The target is the protein component of ribonuclease P from Gammaproteobacteria, part of the enzyme that trims the 5′ leader from precursor tRNA.

Target sequence: MTASNPSQALLRRTAGFPRLKRLTKAKDFGRVFANPTRSSDRYFTALSHPNTGNTARLGLTVSRRIARNAVDRNRLKRLVREVFRCQQDLPLLDFVVLANKAAPAAENRVLRDSLQRHFDILVARMD

The binder is a nanobody of 112 residues. Both chains are numbered sequentially, with no antibody numbering scheme.

Starting nanobody: EVQLVESGGGLVQAGGSLRLSCVASGIDFEDSIMAWYRQPPGNERDWVATIHLDLKFYADSVKGRFTVSRDNAKNTLYLQMNSLEPEDTATYYCWDLNHEIWGQGTLVTVSS

Folding the sequences together gives this model.
Amino acid sequence: MTASNPSQALLRRTAGFPRLKRLTKAKDFGRVFANPTRSSDRYFTALSHPNTGNTARLGLTVSRRIARNAVDRNRLKRLVREVFRCQQDLPLLDFVVLANKAAPAAENRVLRDSLQRHFDILVARMD
Amino acid sequence: EVQLVESGGGLVQAGGSLRLSCVASGIDFEDSIMAWYRQPPGNERDWVATIHLDLKFYADSVKGRFTVSRDNAKNTLYLQMNSLEPEDTATYYCWDLNHEIWGQGTLVTVSS
Repeated sequence: MTASNPSQALLRRTAGFPRLKRLTKAKDFGRVFANPTRSSDRYFTALSHPNTGNTARLGLTVSRRIARNAVDRNRLKRLVREVFRCQQDLPLLDFVVLANKAAPAAENRVLRDSLQRHFDILVARMD
Repeated sequence: EVQLVESGGGLVQAGGSLRLSCVASGIDFEDSIMAWYRQPPGNERDWVATIHLDLKFYADSVKGRFTVSRDNAKNTLYLQMNSLEPEDTATYYCWDLNHEIWGQGTLVTVSS
């Protein structure tokens, strides 16, 4: 039900990352993978696919090969969730975000800009 | 130039196992999002499994029976198929999501 760092999220924004906005079921991931709209750069690959629910959802996993330490993986996850939470009026899309090898070494500002660009592109391509 | 070549298909009795291979060339294989799809006779292509680095995702119909894996040194994607059933009969395709390219496919026939 809760985001990984709820107190930090509350200090910056009131929008949460509740369990209803999480993409967790294999069939939902499969639906996105089978026919995605995609946006990719050296930091992230972002995929989207329409859903029939009532909110946008985010599926997120960071490979141990991208970041060996849990702290580093949690940093990347937190950044993705933060950017997702701050999107306004997202369409009914399921999003999957995968980190690429350049992401762990990049500064937070660079990663946030990359993610924002991906969400903008995926929303624009819905039309 | 990008090429994907599947192999390992064949005829197998129900309950048996097969391992499919897909050799990739012309891509940065380690960073690729790779997938297996299958097309049963007279039907559309269905998603089977996807792998990105060590992250693995499976269709519900194959979960627990099929395992996707990769060997980056050999630029090879694998699909280990166990406990095969006649409904698994299909042409299996390798897919590189980043380049939107398919292999030629390898036929798997599961007899009862």

The site on the target spans a helical surface carrying F29 and F33, adjoining strands bearing R38, T45, T61 and L98, and loops that present S63, R65, I66, N100 and K101. It thus combines hydrophobic side chains with polar and positively charged ones. All structures and binding outcomes here are computed, not measured. Each step alters the best design so far, called the incumbent, and is compared with it.

## Step 1: D54->Q + F57->E

Taken as a pair, D54->Q + F57->E appears to disfavor binding strongly in the prediction. In the incumbent's CDR2, D54 hydrogen-bonds to the target's S63 and lies against R65, while F57 rests on the target's F29 and F33. The variant cannot be placed reliably on the target. Removing a negative charge beside arginine and putting one among aromatic rings are both plausible costs.

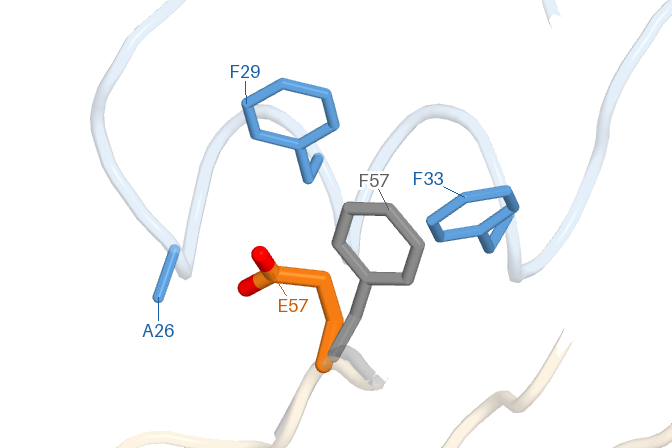
F57->E, with the variant laid onto the earlier design's pose, showing the old side chain in gray, the new in orange, and the target's A26, F29 and F33 in blue. These views use one predicted model apiece and draw its polar contacts as dashes; the text counts only contacts that most of the models share.

## Step 2: T50->Y + L55->Y

If T50->Y + L55->Y is made, predicted binding is much poorer. Within CDR2, T50 touches the target's F33, and L55 lies along its T61, V62 and S63. No dependable pose emerges with the tyrosines, perhaps because one or both rings need more room than is available.

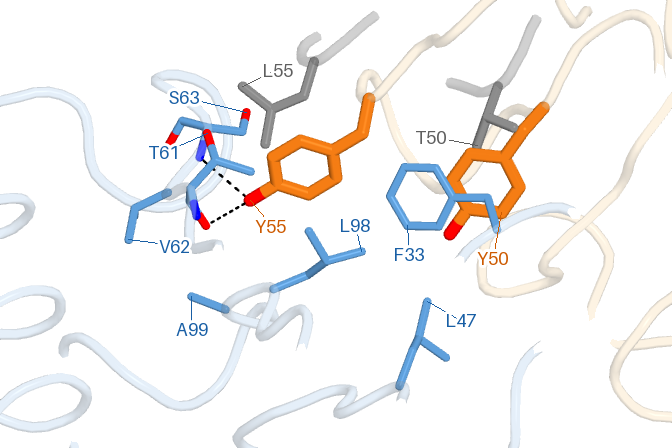
L55->Y and T50->Y with the target's F33, L47, T61, V62, S63, L98 and A99.

## Step 3: Y58->E

The Y58->E variant is predicted to bind about as well as the incumbent, which stays in place. Tyrosine and glutamate alike only graze the target's A26. This CDR2 position seems too peripheral for even a change of charge to matter.

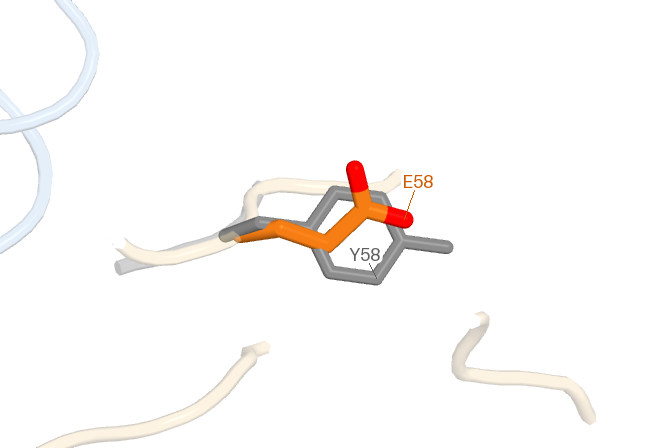
Y58->E, with no target residue near enough to be drawn.

## Step 4: H52->L

Compared with the incumbent, the binder carrying H52->L shows a large loss of predicted affinity. H52, in CDR2, sits against the target's L98, and the variant finds no reliable pose. Although leucine might seem a natural partner for leucine, the position may depend on histidine's compact, polar ring.

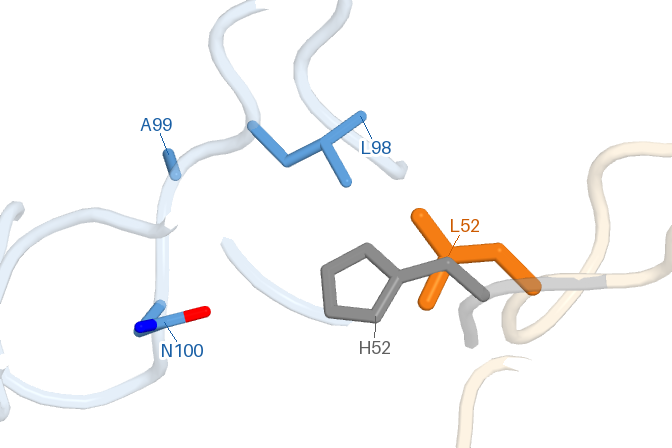
H52->L with the target's L98, A99 and N100.

## Step 5: I33->V

When I33->V is introduced, predicted binding improves, and the variant becomes the incumbent. In CDR1, isoleucine presses on the target's T45 and L98, whereas valine only brushes them. The binder's H52 gains a hydrogen bond to the target's N100, while its L53 loses touch with the target's I66. Trimming one carbon may let the neighboring loop settle more favorably.

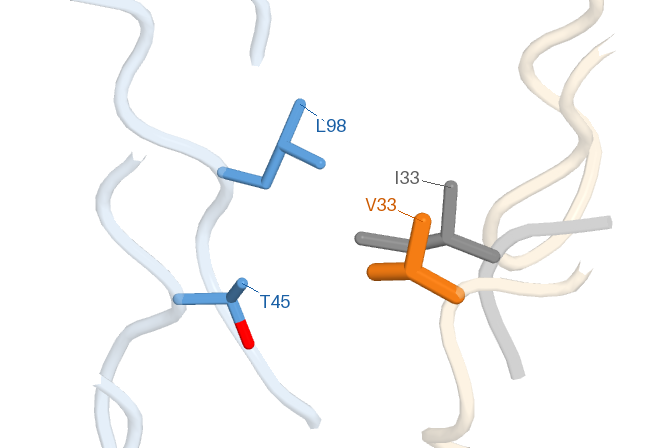
I33->V with the target's T45 and L98.

## Step 6: T50->I + D54->P

Taken together, T50->I + D54->P appears strongly unfavorable for modelled binding. The binder's T50 meets the target's F33 and its D54 engages S63 and R65, but the variant's placement is uncertain. Proline removes the carboxylate and constrains the backbone, while isoleucine trades a hydroxyl for extra bulk. Either could be responsible.

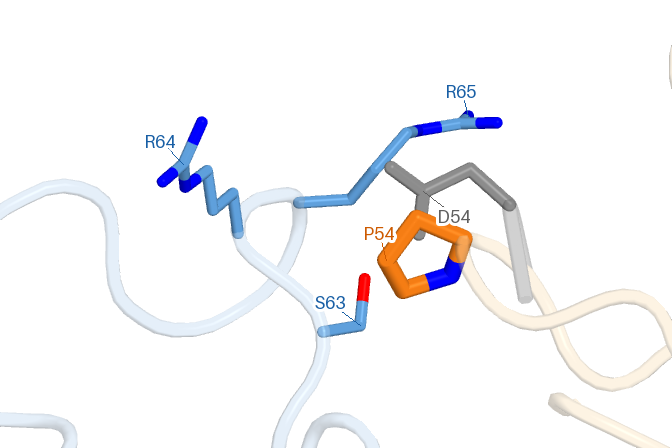
D54->P, with the variant laid onto the earlier design's pose, near the target's S63, R64 and R65.

## Step 7: T50->Y + L53->N

With T50->Y + L53->N, binding is expected to be far poorer. The incumbent's T50 contacts the target's F33 and its L53 contacts S63, whereas the variant has no trustworthy pose. Every replacement of T50 so far is larger and accompanies a steep predicted decline. That suggests limited space, although none is tested alone.

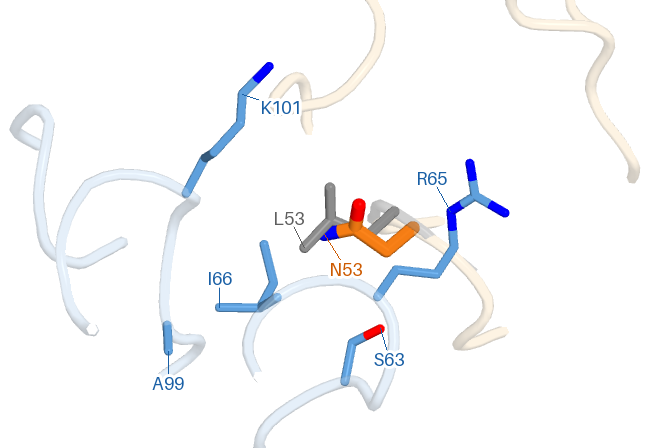
L53->N with the target's S63, R65, I66, A99 and K101.

## Step 8: H52->F + E100->K

Assessed against the incumbent, the H52->F + E100->K variant has worse predicted binding. Phenylalanine keeps histidine's contact with the target's L98 but cannot reproduce its hydrogen bond to N100. In CDR3, lysine gives up glutamate's salt bridge to the target's R38 and merely skims N35 and P36. The binder's N98 also loses its backbone hydrogen bond to that arginine. New contacts elsewhere apparently do not compensate.

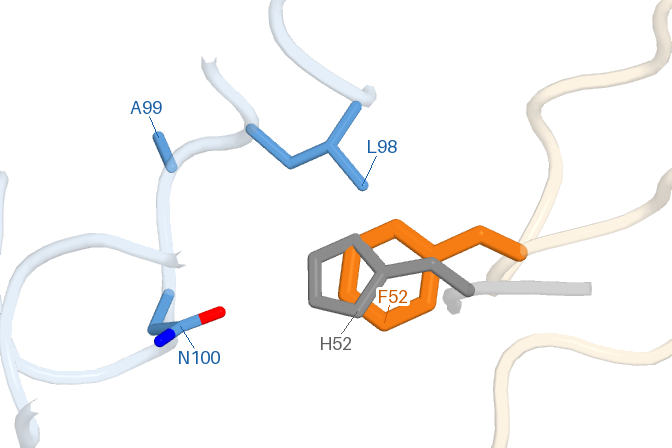
H52->F with the target's L98, A99 and N100.

## Step 9: D31->K + N98->Q

Relative to the incumbent, D31->K + N98->Q brings a large drop in computed affinity. D31, in CDR1, lies against the target's N100 and K101 and hydrogen-bonds to the K101 backbone, while lysine holds no lasting contact. In CDR3, glutamine preserves asparagine's backbone bond to the target's R38. Repulsion between the two lysines is a likely explanation, though the substitutions are not separated.

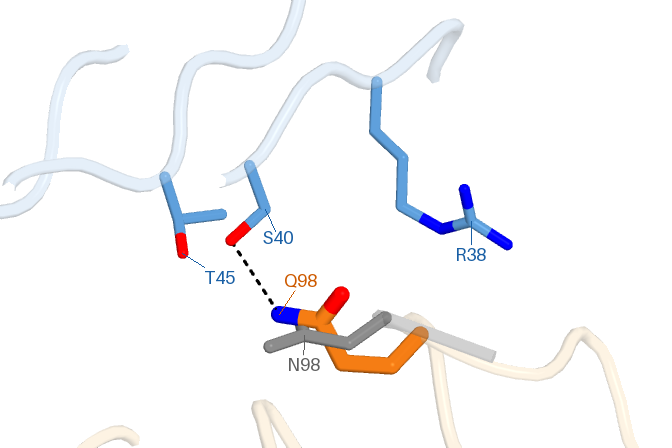
N98->Q with the target's R38, S40 and T45.

## Step 10: N98->G

When N98->G is introduced, predicted binding is essentially unchanged, and the incumbent is retained. The hydrogen bond to the target's R38 uses the binder's backbone, so glycine still makes it. The binder's E100 loses its salt bridge to R38, while V33 and H52 gain packing on the target's L98 and N100, respectively. Neither the asparagine side chain nor that bridge seems indispensable here.

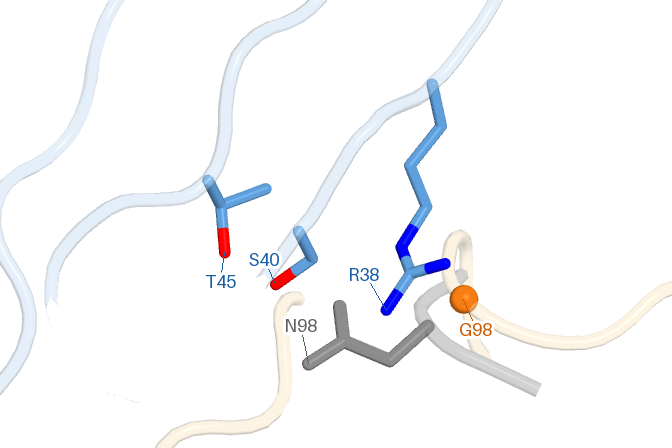
N98->G with the target's R38, S40 and T45.

## Step 11: D54->L

On its own, D54->L appears to disfavor binding in the model. Like aspartate, leucine lies against the target's R65, and it hydrogen-bonds to S63, though only through its own backbone. The binder's L53 regains the target's I66. With contacts so similar, the missing carboxylate beside a basic loop is the probable cost, which also fits the glutamine and proline variants.

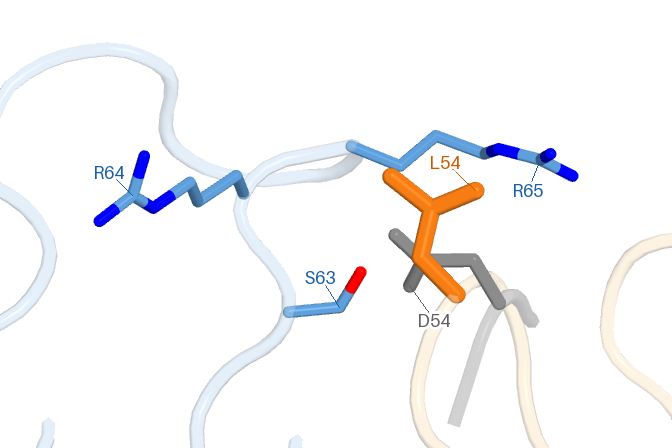
D54->L with the target's S63, R64 and R65.

## Step 12: E30->W + D31->Y

If E30->W + D31->Y is made, binding is predicted to be poorer. Both CDR1 rings touch the target's K101, and tyrosine hydrogen-bonds to it. However, the salt bridge from E30 is gone, as is the contact of D31 with the target's N100. Aromatic packing seems an inadequate replacement for acidic groups around this lysine.

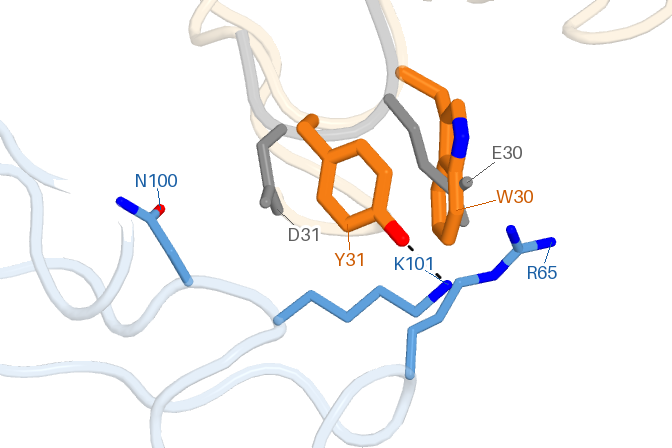
D31->Y and E30->W with the target's R65, N100 and K101.

## Step 13: H52->W + F57->E

The H52->W + F57->E variant is judged far worse than the incumbent in predicted binding. Tryptophan keeps the target's L98 and reaches T61, but lacks histidine's hydrogen bond to N100. Glutamate leaves the target's F29 and F33 for A26 and G30, and the binder's framework W47 also parts from F33. Uncovering the target's aromatic patch may account for much of the loss, though both substitutions could contribute.

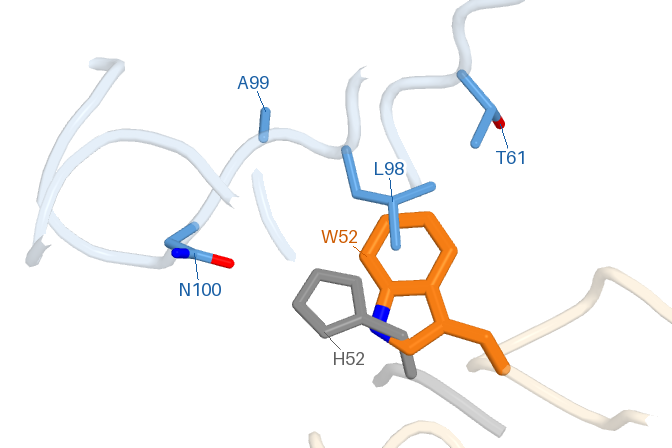
H52->W with the target's T61, L98, A99 and N100.

## Step 14: F57->M

In comparison with the incumbent, the binder carrying F57->M loses much of its predicted affinity. Methionine touches the target's F29 and F33 just as phenylalanine does, so the contacts alone do not explain this. Hydrophobicity is apparently insufficient, and a flat, rigid ring may fit these aromatic partners better than a flexible chain.

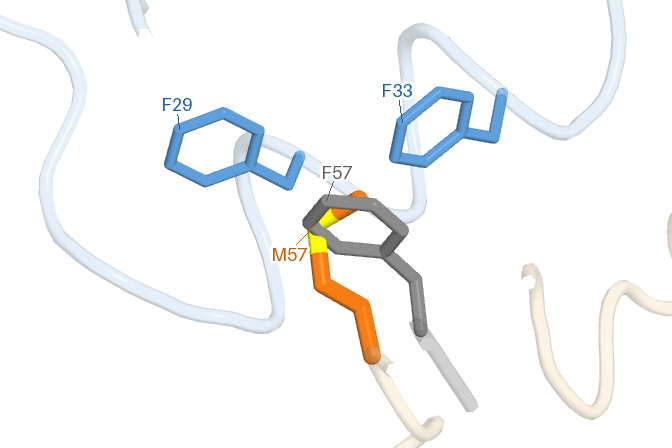
F57->M with the target's F29 and F33.

## Step 15: L53->Y + F57->W

When L53->Y + F57->W is introduced, modelled binding improves, and both substitutions are carried forward. Leucine touches only the target's S63, whereas tyrosine also covers R65, I66 and N100 and hydrogen-bonds to the K101 backbone. Tryptophan keeps the target's F29 and F33 and extends to L98. The binder's D31 gains a salt bridge to the target's K101, although its Y37 and L97 lose some contact. Broader coverage by the rings plausibly helps, but neither can be credited separately.

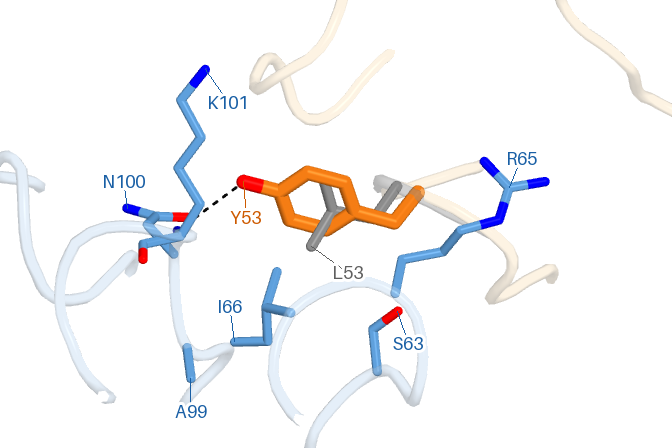
L53->Y with the target's S63, R65, I66, A99, N100 and K101.

## Step 16: S32->L + L55->I

Taken as a pair, S32->L + L55->I appears to favor binding in the prediction, and this variant becomes the incumbent. Position 32 in CDR1 has no persistent target contact before or after, and I55 meets the target's T61 and S63 as leucine does. Elsewhere, the binder's W57 reaches the target's T61, D31 exchanges its K101 salt bridge for a hydrogen bond to that residue's backbone, and Y53 loses its own. The unchanged direct contacts do not explain the gain, which may reflect altered loop shape.

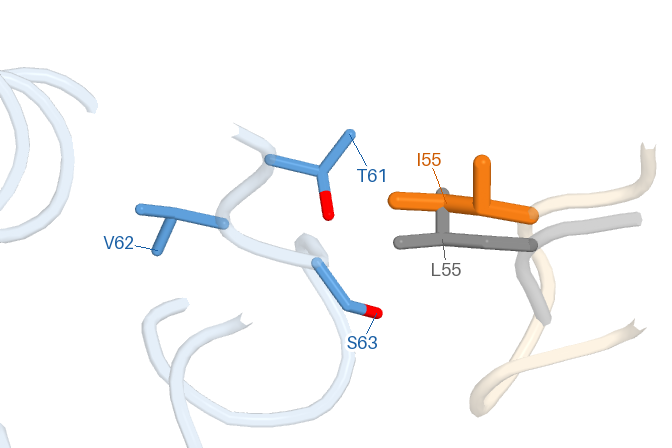
L55->I with the target's T61, V62 and S63.

## Step 17: D28->N + E30->S

With D28->N + E30->S, binding is expected to be poorer. In CDR1, D28 is at the fringe of the target's K101 and E30 forms a salt bridge with it, while neither replacement stays in contact. The binder's D31 takes over the bridge but gives up its other interactions with the target's N100 and K101. A cluster of acids seems to suit this basic region better than a lone one.

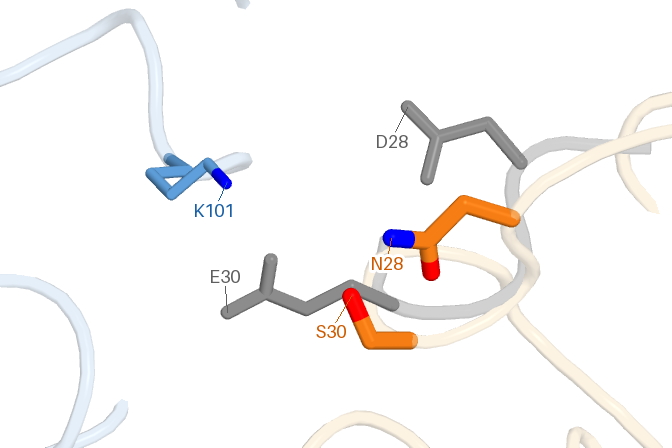
E30->S and D28->N with the target's K101.

## Step 18: V33->S + W57->M

Weighed against the incumbent, the V33->S + W57->M variant has far worse computed binding. Valine now packs against the target's T45 and L98, whereas serine scarcely reaches T45. Methionine retains the target's F29 and F33 but loses tryptophan's contacts with T61 and L98. Both substitutions thus withdraw from the target's L98, and the earlier methionine result suggests that losing the ring is costly in itself.

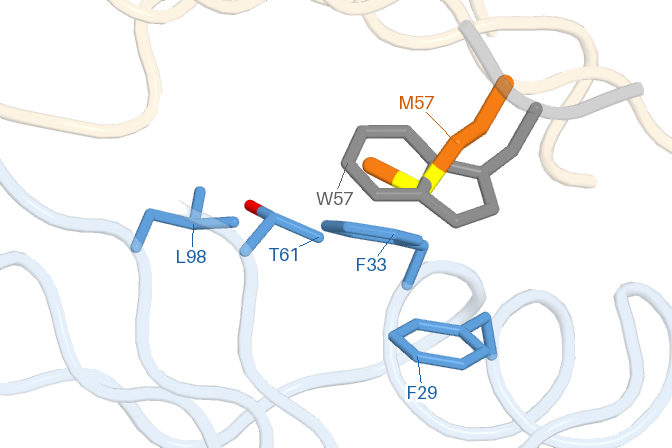
W57->M with the target's F29, F33, T61 and L98.

## Step 19: W57->R + N98->D

Compared with the incumbent, the binder carrying W57->R + N98->D shows a large loss of predicted affinity. Arginine touches the target's F29 and F33 but not T61 or L98, and it brings charge to a hydrophobic patch. The binder's N98, which in this incumbent hydrogen-bonds to the target's S40 and T45, gives way to an aspartate bonded to R38 through its backbone. Ring loss again seems a likely cause, though the aspartate may share the cost.

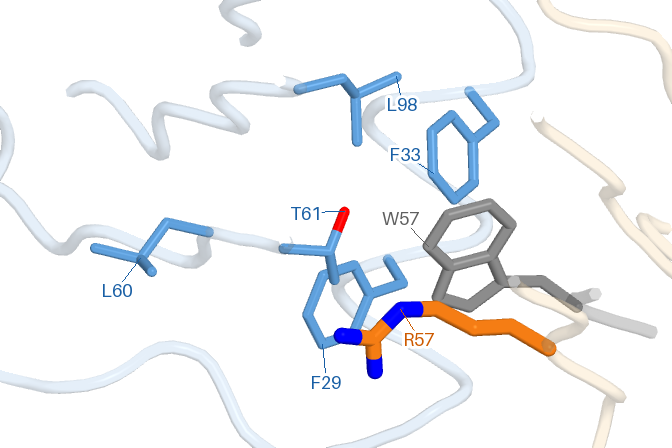
W57->R with the target's F29, F33, L60, T61 and L98.

## The final design and what the target favors

The best design overall is the one from step 16, carrying S32->L + I33->V + L53->Y + L55->I + F57->W. It is predicted to bind far better than the starting nanobody, and its interface is modelled with confidence.

Final nanobody: EVQLVESGGGLVQAGGSLRLSCVASGIDFEDLVMAWYRQPPGNERDWVATIHYDIKWYADSVKGRFTVSRDNAKNTLYLQMNSLEPEDTATYYCWDLNHEIWGQGTLVTVSS

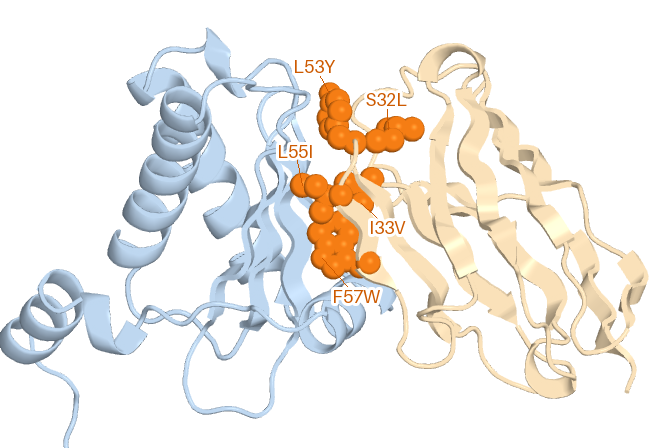
The whole final complex, with the target in pale blue, the binder in pale orange, and side chains that differ from the start as orange spheres.

The predictions favor an aromatic center. Binder position 57 needs phenylalanine or tryptophan against the target's F29 and F33, with the binder's Y37, W47, T50 and L97 also gathered around F33. Valine is preferred to isoleucine at binder position 33, and histidine suits position 52, where it joins packing on the target's L98 to a hydrogen bond with N100. The binder's Y53 spreads over the target's S63, R65 and I66, while a branched aliphatic residue at position 55 meets T61 and S63. Y53, W57, L32 and I55 are supported only as members of pairs.

Around this center, the predictions favor acids facing the target's basic loops: the binder's E30 and D31 at K101, and its D54 at S63 and R65. CDR3 meets the target's R38 through its backbone and E100, and binder positions 58 and 98 each tolerate a marked change. The computed results argue against a flexible or charged side chain at binder position 57, a purely hydrophobic one at 52, and neutralizing or reversing the acids. Less certainly, they also discourage added bulk at position 50.